# Binding an aromatic and acidic surface of a DUF309 protein

An exposed aromatic ring invites burial, but a neighbouring carboxylate is costly to remove from water unless it finds a new hydrogen-bond partner. This site on a DUF309 domain-containing protein from Alphaproteobacteria sets both kinds of group side by side, and a binder must accommodate them together.

Target sequence: MSAEALAMSPAFIAGTDFFENGFFWEAHEVWEAVWMACPPNSAEHRFVQALIQLANAELKLAMDKPHAAMRLCAIAEGHLSEAALSGRKDVLGVSVSWLEGAIGQCRDRATKPARSAL

Starting minibinder, 79 residues: SRLEMLYNYFKEKFPGVSEKDLKLIASRTLILRDFALKHSKKETKKLIKKFLKEFKGKPVYKNVKRYWFRMLDYTFADQ

Predicted starting complex, target first:
Amino acid sequence: MSAEALAMSPAFIAGTDFFENGFFWEAHEVWEAVWMACPPNSAEHRFVQALIQLANAELKLAMDKPHAAMRLCAIAEGHLSEAALSGRKDVLGVSVSWLEGAIGQCRDRATKPARSAL
Amino acid sequence: SRLEMLYNYFKEKFPGVSEKDLKLIASRTLILRDFALKHSKKETKKLIKKFLKEFKGKPVYKNVKRYWFRMLDYTFADQ
């Protein structure tokens, strides 16, 4: 499936909507389908892997498992770094810098004491 | 709304299922998701089994069971 078709796919768009609304399992599910449709070793393949691992990290953080979240953020950063080797600023219509920032914010929250729930 | 998002997702995922059953699947999924964040895998599994009784004898039963147990395994996986 072409990169344009993947970017416009209902599964990719739904994953972003789920992620933004805290449905991290659902985001993982629909993005995994996108990941399986990506060409092997493509920038798209690595970028979607990074999205999936970010969703996994956010889930562990929501479960109050900050060490697991930090590990998953590091994995997501590794996949994003590989996707960024292409020199592209956007993959599947999503900014590389935005995803870098989203992973960093998740990691930062994982290193801070819980404020509201504790 | 989070409930509306899940309803629309399940409407597409389970074609031919009644609106009543789709609303039930969505509401129970939301409860299970929020429950899993604060409880053990064992406790969450018990709640899944309780909710599955509401779908006994319905064609969608196997699909809902598969979905909820996949959600359980993903949520509690060590990564």
């Amino acid at each position: 499936m072409s990169a344009e078709a993947l970017a416009m796919s209902p599964a990719f768009i739904a994953g972003t909507d789920f992620f933004e609304n805290g449905f991290f399992w659902e985001a993982h599910e629909v993005w995994e389908a996108v990941w399986m449709a990506c060409p092997p070793n493509s920038a798209e393949h690595r970028f979607v892997q990074a999205l999936i691992q970010l969703a996994n990290a956010e889930l562990k953080l929501a479960m109050d498992k900050p060490h697991a979240a930090m590990r998953l953020c590091a994995i997501a950063e590794g996949h994003l770094s590989e996707a960024a080797l292409s020199g592209r600023k956007d993959v599947l219509g999503v900014s590389v810098s935005w995803l870098e920032g989203a992973i960093g914010q998740c990691r930062d929250r994982a290193t801070k004491p819980a404020r509201s729930a504790l | 709304s989070r409930l509306e998002m899940l309803y629309n997702y399940f409407k597409e995922k389970f074609p031919g299922v009644s609106e009543k059953d789709l609303k039930l699947i969505a509401s129970r999924t939301l409860i299970l998701r929020d429950f899993a964040l604060k409880h053990s895998k064992k406790e969450t599994k018990k709640l899944i089994k309780k909710f599955l009784k509401e779908f006994k004898g319905k064609p969608v039963y196997k699909n809902v069971k598969r979905y909820w147990f996949r959600m359980l395994d993903y949520t509690f996986a060590d990564q």

Every structure and binding effect described here comes from computation, and none from measurement.

At the outset, binder helices 1 and 2 gather around target Phe23, while helix 4 covers target Trp25 and extends towards Leu59 and Met63. Each variant is built on the working design, the best found so far, and compared with it. Edits carry forward only where stated.

## The flanks of the aromatic surface

The first variant changes tyrosine 74 to histidine and phenylalanine 76 to arginine in binder helix 4. On this prediction, the pair would make binding much weaker. Tyr74 lies against target Trp25, His28, Asn56 and Leu59 and hydrogen-bonds to Asn56. The shorter histidine bonds to Trp25 but reaches neither Asn56 nor Leu59. Arg76 gives up target Met63 and brings a positive charge close to Lys65. Lost packing and repulsion may both contribute.

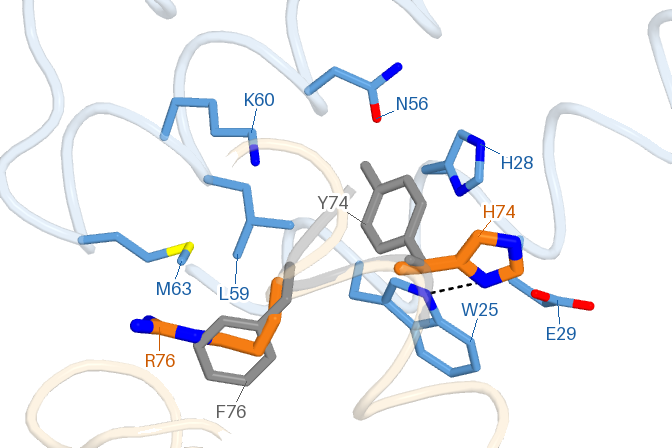
Tyrosine 74 to histidine and phenylalanine 76 to arginine, with old side chains gray, new ones orange, and target residues including Trp25, Asn56 and Met63 blue. Dashes in these pictures mark polar contacts in a single prediction; some don't hold up in repeat predictions, and the text doesn't count them.

With arginine 2 changed to glutamate and methionine 5 to arginine in helix 1, predicted binding appears diminished. Glu2 still touches target Phe23. Arg5 gains a salt bridge to target Asp17 and a hydrogen bond to Asn21, but lacks methionine's contact with Phe18. Binder Tyr74 also loses target Asn56 and Leu59, and the new polar pairs seem insufficient compensation.

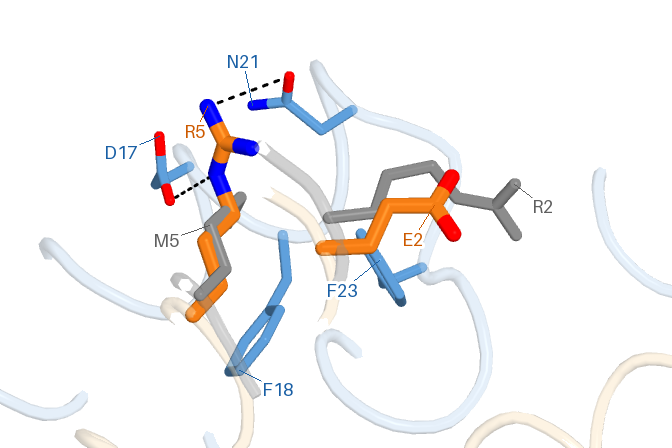
Arginine 2 to glutamate and methionine 5 to arginine, with target Asp17, Phe18, Asn21 and Phe23.

In terms of computed binding, methionine 5 to arginine with tyrosine 67 to leucine is a large step backward. Arg5 again pairs with target Asp17, this time leaving Asn21 and Phe23. In helix 4, Leu67 touches target Trp25 and Glu29 but cannot reproduce tyrosine's hydrogen bond to Trp25. Either edit could be responsible.

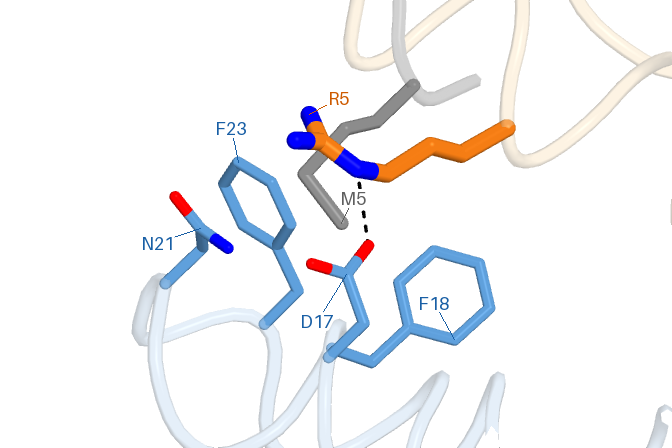
Methionine 5 to arginine beside target Asp17, Phe18, Asn21 and Phe23.

Between the working design and a variant changing leucine 30 to phenylalanine and glutamine 79 to arginine, neither is clearly the better predicted binder. Residue 30, in helix 2, still rests on target Phe23. The terminal residue 79 keeps its contact with target Leu72 and its backbone hydrogen bond with Arg71. This continuity plausibly explains the tie, and the working design stays unchanged.

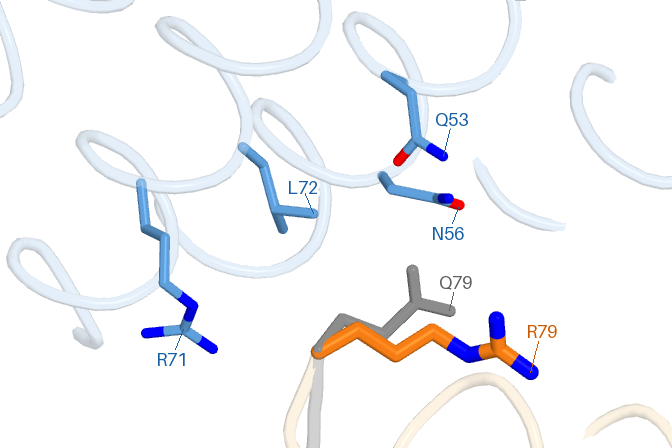
Glutamine 79 to arginine near target Gln53, Asn56, Arg71 and Leu72.

## Target Glu26 and the surrounding surface

Changing arginine 33 to glutamine in helix 2 would, on this prediction, make binding stronger. Arg33 touches target Phe23 and hydrogen-bonds to the backbone of target Gly22, whereas Gln33 bonds to target Glu26. Binder Tyr9 also settles against that glutamate. A shorter, neutral donor seems to suit an acid lying among aromatic rings. Gln33 enters the working design.

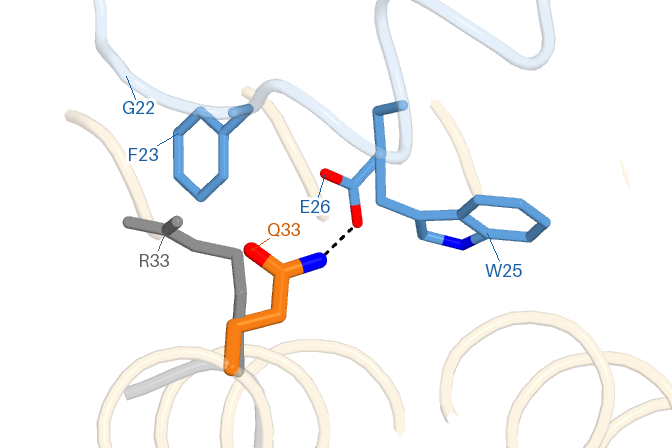
Arginine 33 to glutamine among target Gly22, Phe23, Trp25 and Glu26.

When leucine 6 changes to methionine and threonine 75 to arginine, modelled binding appears greatly diminished. Met6, in helix 1, retains target Phe23 and Glu26. In helix 4, Arg75 keeps target Leu59 and the backbone bond with Lys60 but loses Met63, while binder Gln79 leaves target Leu72. A long, charged side chain may fit this nonpolar patch poorly, although its effect is not isolated.

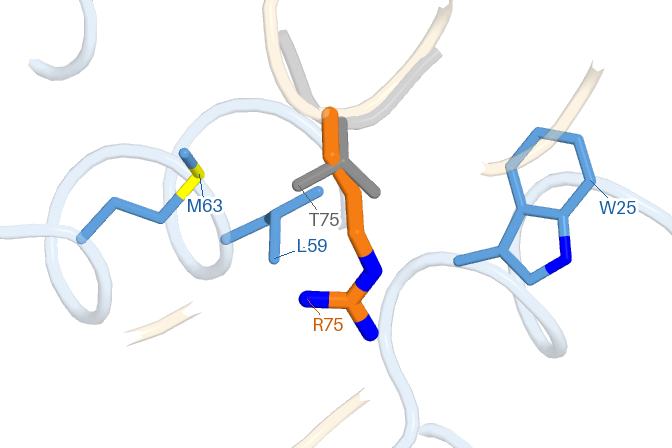
Threonine 75 to arginine beside target Trp25, Leu59 and Met63.

For predicted binding, lysine 13 to glutamate with methionine 71 to phenylalanine is a major setback. Lys13, in helix 1, only grazes target Glu29, and Glu13 has no lasting contact. Phe71, in helix 4, meets target Trp25 as methionine does, while binder Tyr9 loses target Glu26. Added negative charge near an acidic surface, or a rigid ring, may matter, but these modest contact changes do not explain so large a loss.

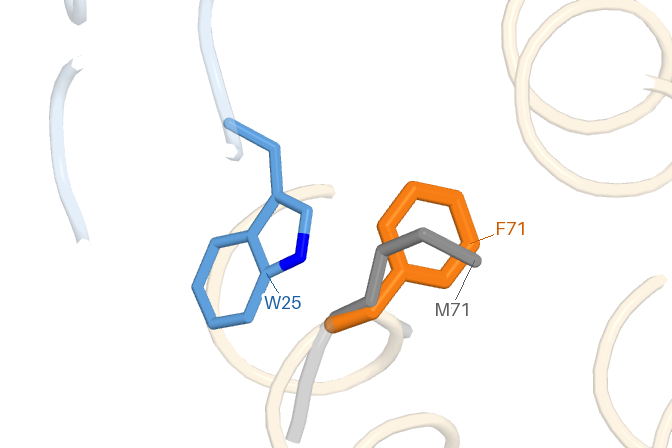
Methionine 71 to phenylalanine against target Trp25.

Of the working design and a variant changing leucine 6 to proline and leucine 37 to tyrosine, the better predicted binder is by far the working design. Pro6 exchanges target Phe23 and Glu26 for Phe18, and binder Tyr9 and Tyr67 also lose contacts with Glu26. Lacking a backbone amide hydrogen, proline may distort helix 1. In helix 2, Tyr37 touches target Leu59 as well as Ala62 and may carry its own cost.

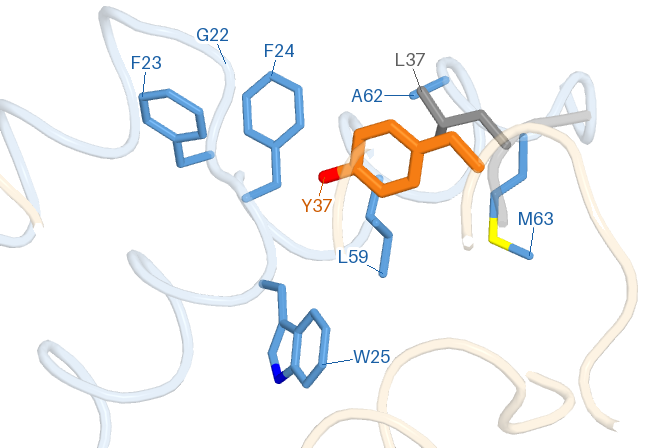
Leucine 37 to tyrosine near target Phe24, Leu59, Ala62 and Met63.

Tyrosine 9 to valine with glutamine 79 to glutamate would, as computed, make binding weaker. Tyr9 spans target Phe18, Glu26 and Val30, whereas the small valine reaches only Phe18. Glu79 abandons target Arg71 and Leu72 for a salt bridge with Lys65, which apparently does not repay the combined losses.

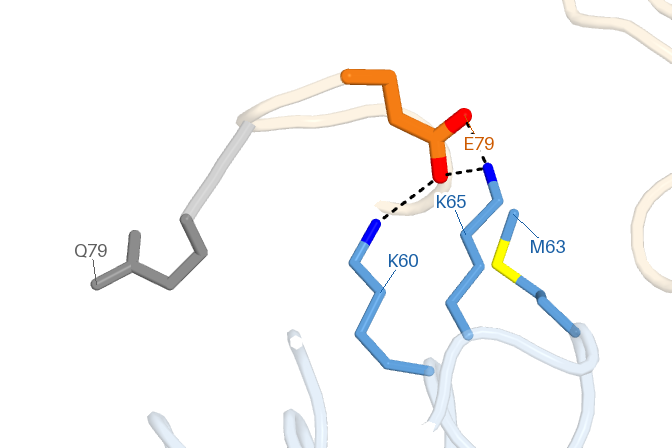
Glutamine 79 to glutamate near target Lys60, Met63 and Lys65, with the old binder superposed on the new pose.

With glutamine 33 changed to histidine and phenylalanine 55 to leucine, predicted binding appears enhanced. His33 preserves the hydrogen bond to target Glu26 and adds packing against Phe23, Trp25 and Glu26 itself. Binder Arg2 gains a bond to the backbone of target Asn21. A polar ring plausibly serves both the acid and the aromatics. Residue 55, in helix 3, has no persistent target contact in either form, but an indirect contribution remains possible. Both edits carry forward.

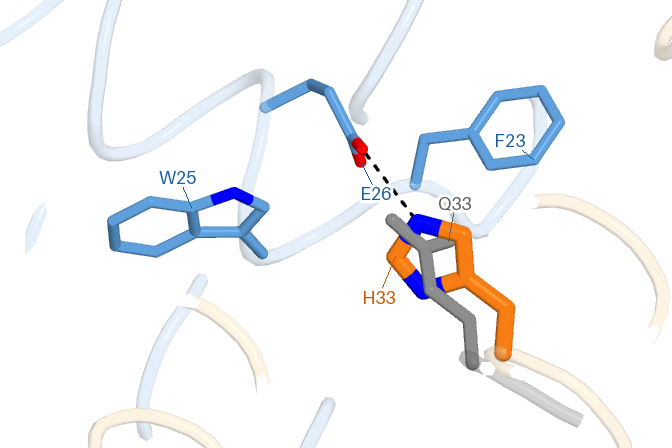
Glutamine 33 to histidine among target Phe23, Trp25 and Glu26.

In terms of expected binding, leucine 6 to histidine with threonine 75 to tryptophan is a step backward. Both positions keep their partners, and His6 adds a hydrogen bond to target Glu26. The cost may lie elsewhere: binder Arg2 loses its bond to target Asn21, and binder Tyr9 and His33 lose target Glu26 and Trp25, respectively.

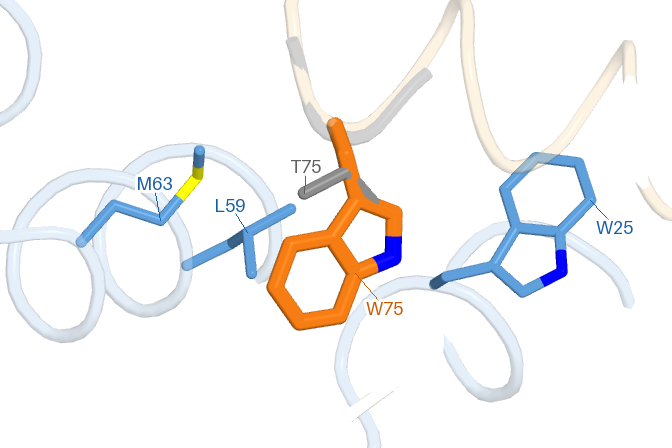
Threonine 75 to tryptophan beside target Trp25, Leu59 and Met63.

## The sites at target Asn56 and Asn21

Between the working design and a variant changing tyrosine 74 to phenylalanine and alanine 77 to lysine, the better modelled binder is the working design. Phe74 retains the ring's packing but cannot hydrogen-bond to target Asn56. In the terminal loop, Lys77 loses alanine's backbone bond with target Lys60 and only brushes the surface.

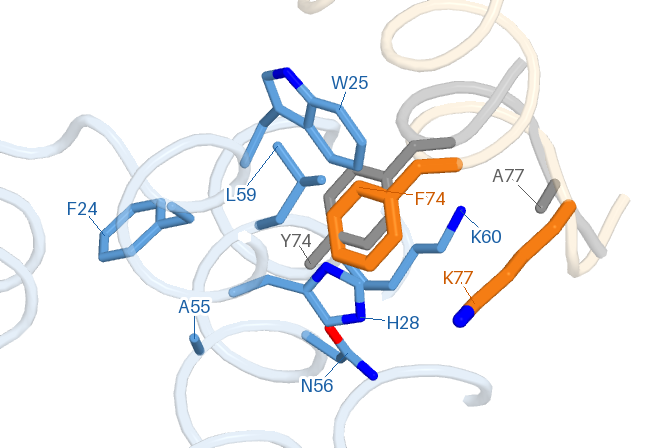
Tyrosine 74 to phenylalanine and alanine 77 to lysine, with target Trp25, His28, Asn56, Leu59 and Lys60.

Tyrosine 74 to phenylalanine alone would, on this prediction, make binding weaker. The ring still lies against target Trp25, His28, Asn56 and Leu59. Because only the hydroxyl is removed, its hydrogen bond to Asn56 is the likely source of tyrosine's advantage.

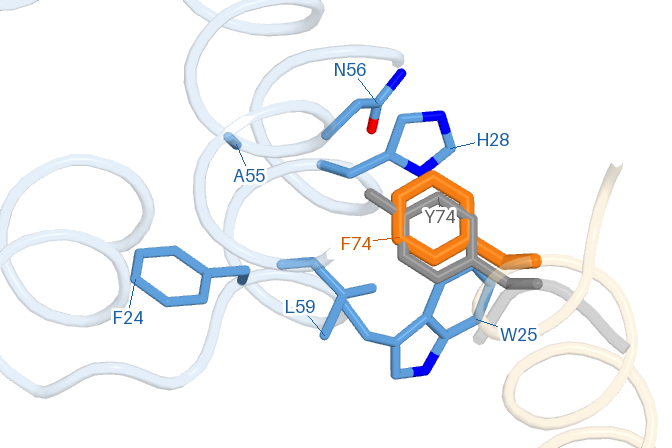
Tyrosine 74 to phenylalanine among target Trp25, His28, Asn56 and Leu59.

When arginine 2 changes to tyrosine, computed binding appears sharply diminished. Tyr2 touches target Asn21 and Phe23 but lacks arginine's hydrogen bond to the Asn21 backbone. Binder Met5 and His33 also lose target Phe23 and Trp25, respectively, suggesting that arginine helps seat the neighbouring interface.

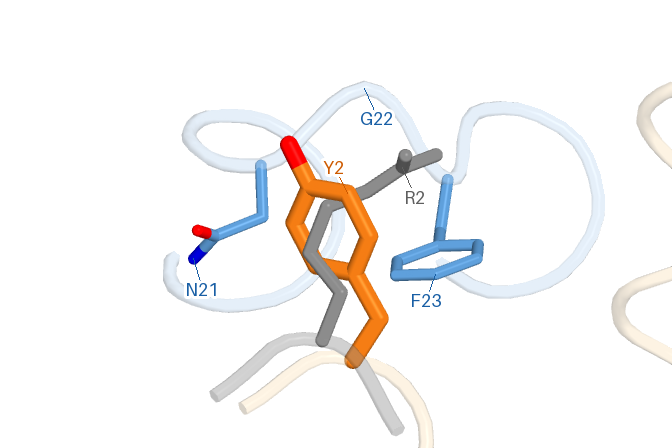
Arginine 2 to tyrosine beside target Asn21, Gly22 and Phe23.

For modelled binding, tyrosine 67 to leucine with tyrosine 74 to arginine is a large step backward. Leu67 touches target Glu29 in place of Trp25 and Glu26, forfeiting a hydrogen bond to Glu26. Arg74 keeps target His28 and forms salt bridges with Glu29 and Glu32, but leaves Trp25, Asn56 and Leu59. Charge pairing seems a poor substitute for two rings that both pack and hydrogen-bond.

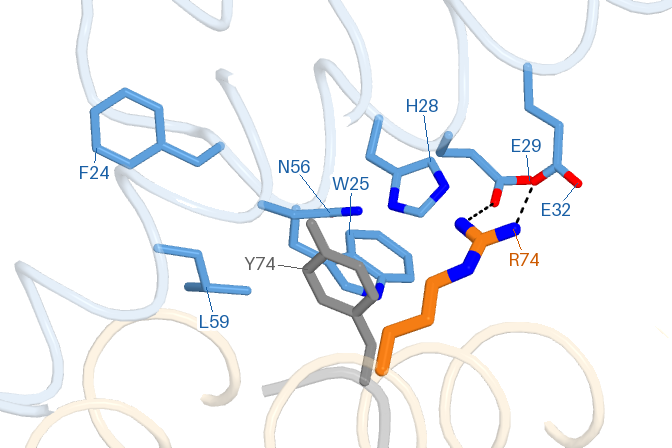
Tyrosine 74 to arginine with target Trp25, His28, Glu29, Glu32 and Asn56.

## The patch around target Ala62

Of the working design and a variant changing leucine 37 to tryptophan and arginine 70 to tyrosine, the better predicted binder is the working design. Trp37 extends from target Ala62 onto Phe24, Leu59 and Met63. In helix 4, Tyr70 keeps target Trp25 but loses the salt bridge to Glu29, and binder His33 slips off Trp25. Added bulk and lost charge are both possible causes.

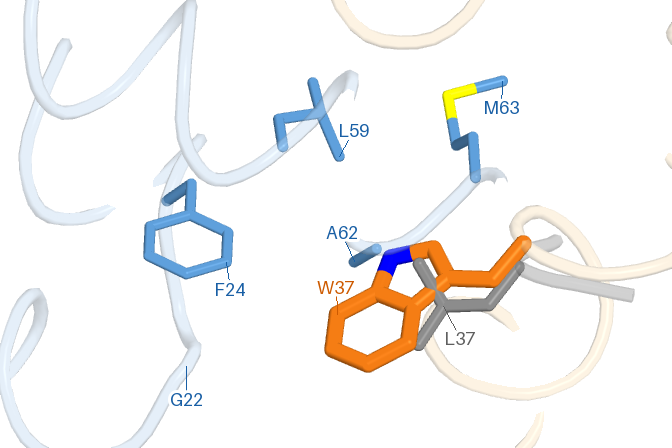
Leucine 37 to tryptophan near target Phe24, Leu59, Ala62 and Met63.

Leucine 37 to phenylalanine alone would, as modelled, make binding much weaker. The ring keeps target Ala62 and adds Leu59 and Met63, while binder Thr75 loses Leu59. Every aromatic residue tried here gains contacts in a variant that fares worse, suggesting that leucine's shape fits better. Size alone is an incomplete explanation, since the tryptophan variant suffers less.

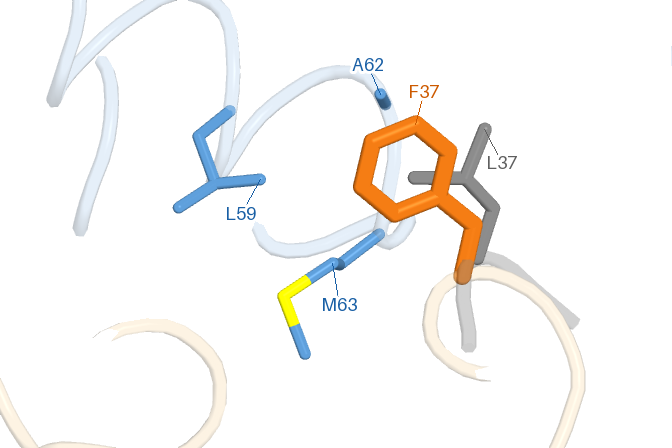
Leucine 37 to phenylalanine against target Leu59, Ala62 and Met63.

## The assembled interface

The best design overall changes arginine 33 to histidine, by way of glutamine, and phenylalanine 55 to leucine. It is predicted to bind far better than the starting design, and its interface is modelled with confidence.

Final sequence: SRLEMLYNYFKEKFPGVSEKDLKLIASRTLILHDFALKHSKKETKKLIKKFLKELKGKPVYKNVKRYWFRMLDYTFADQ

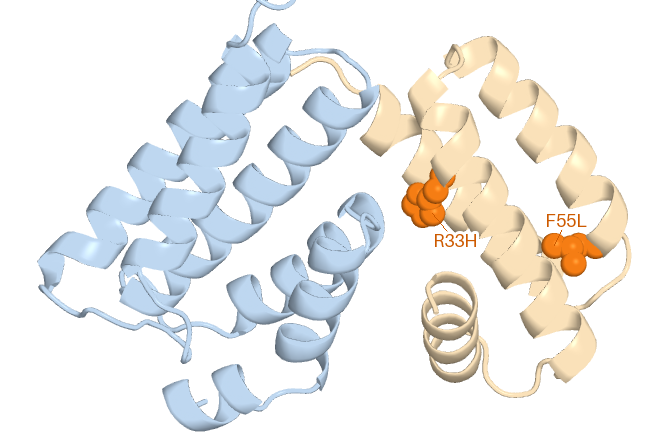
The final complex, with the target pale blue, the binder pale orange and side chains that differ from the start as orange spheres.

The predictions favor side chains that pack and hydrogen-bond at once. Binder position 33 suits a compact partner for target Glu26, with histidine, tested alongside binder Leu55, also covering target Phe23 and Trp25. Single edits support tyrosine at 74 for target Asn56, arginine at 2 for the Asn21 backbone, and leucine at 37 against Ala62.

Paired edits give less direct support for keeping binder Met5, Leu6 and Tyr9 over target Phe18, Phe23 and Glu26. The same holds for binder Tyr67, Arg70 and Met71 around target Trp25, and binder Thr75 and Phe76 on target Met63. Positions 30 and 79 appear to tolerate edits that preserve their contacts.

The predictions disfavor aromatic rings at 37 and loss of the hydroxyl at 74. More tentatively, they argue against proline in helix 1, positive charge at 75 or 76, and salt bridges gained at the expense of packing.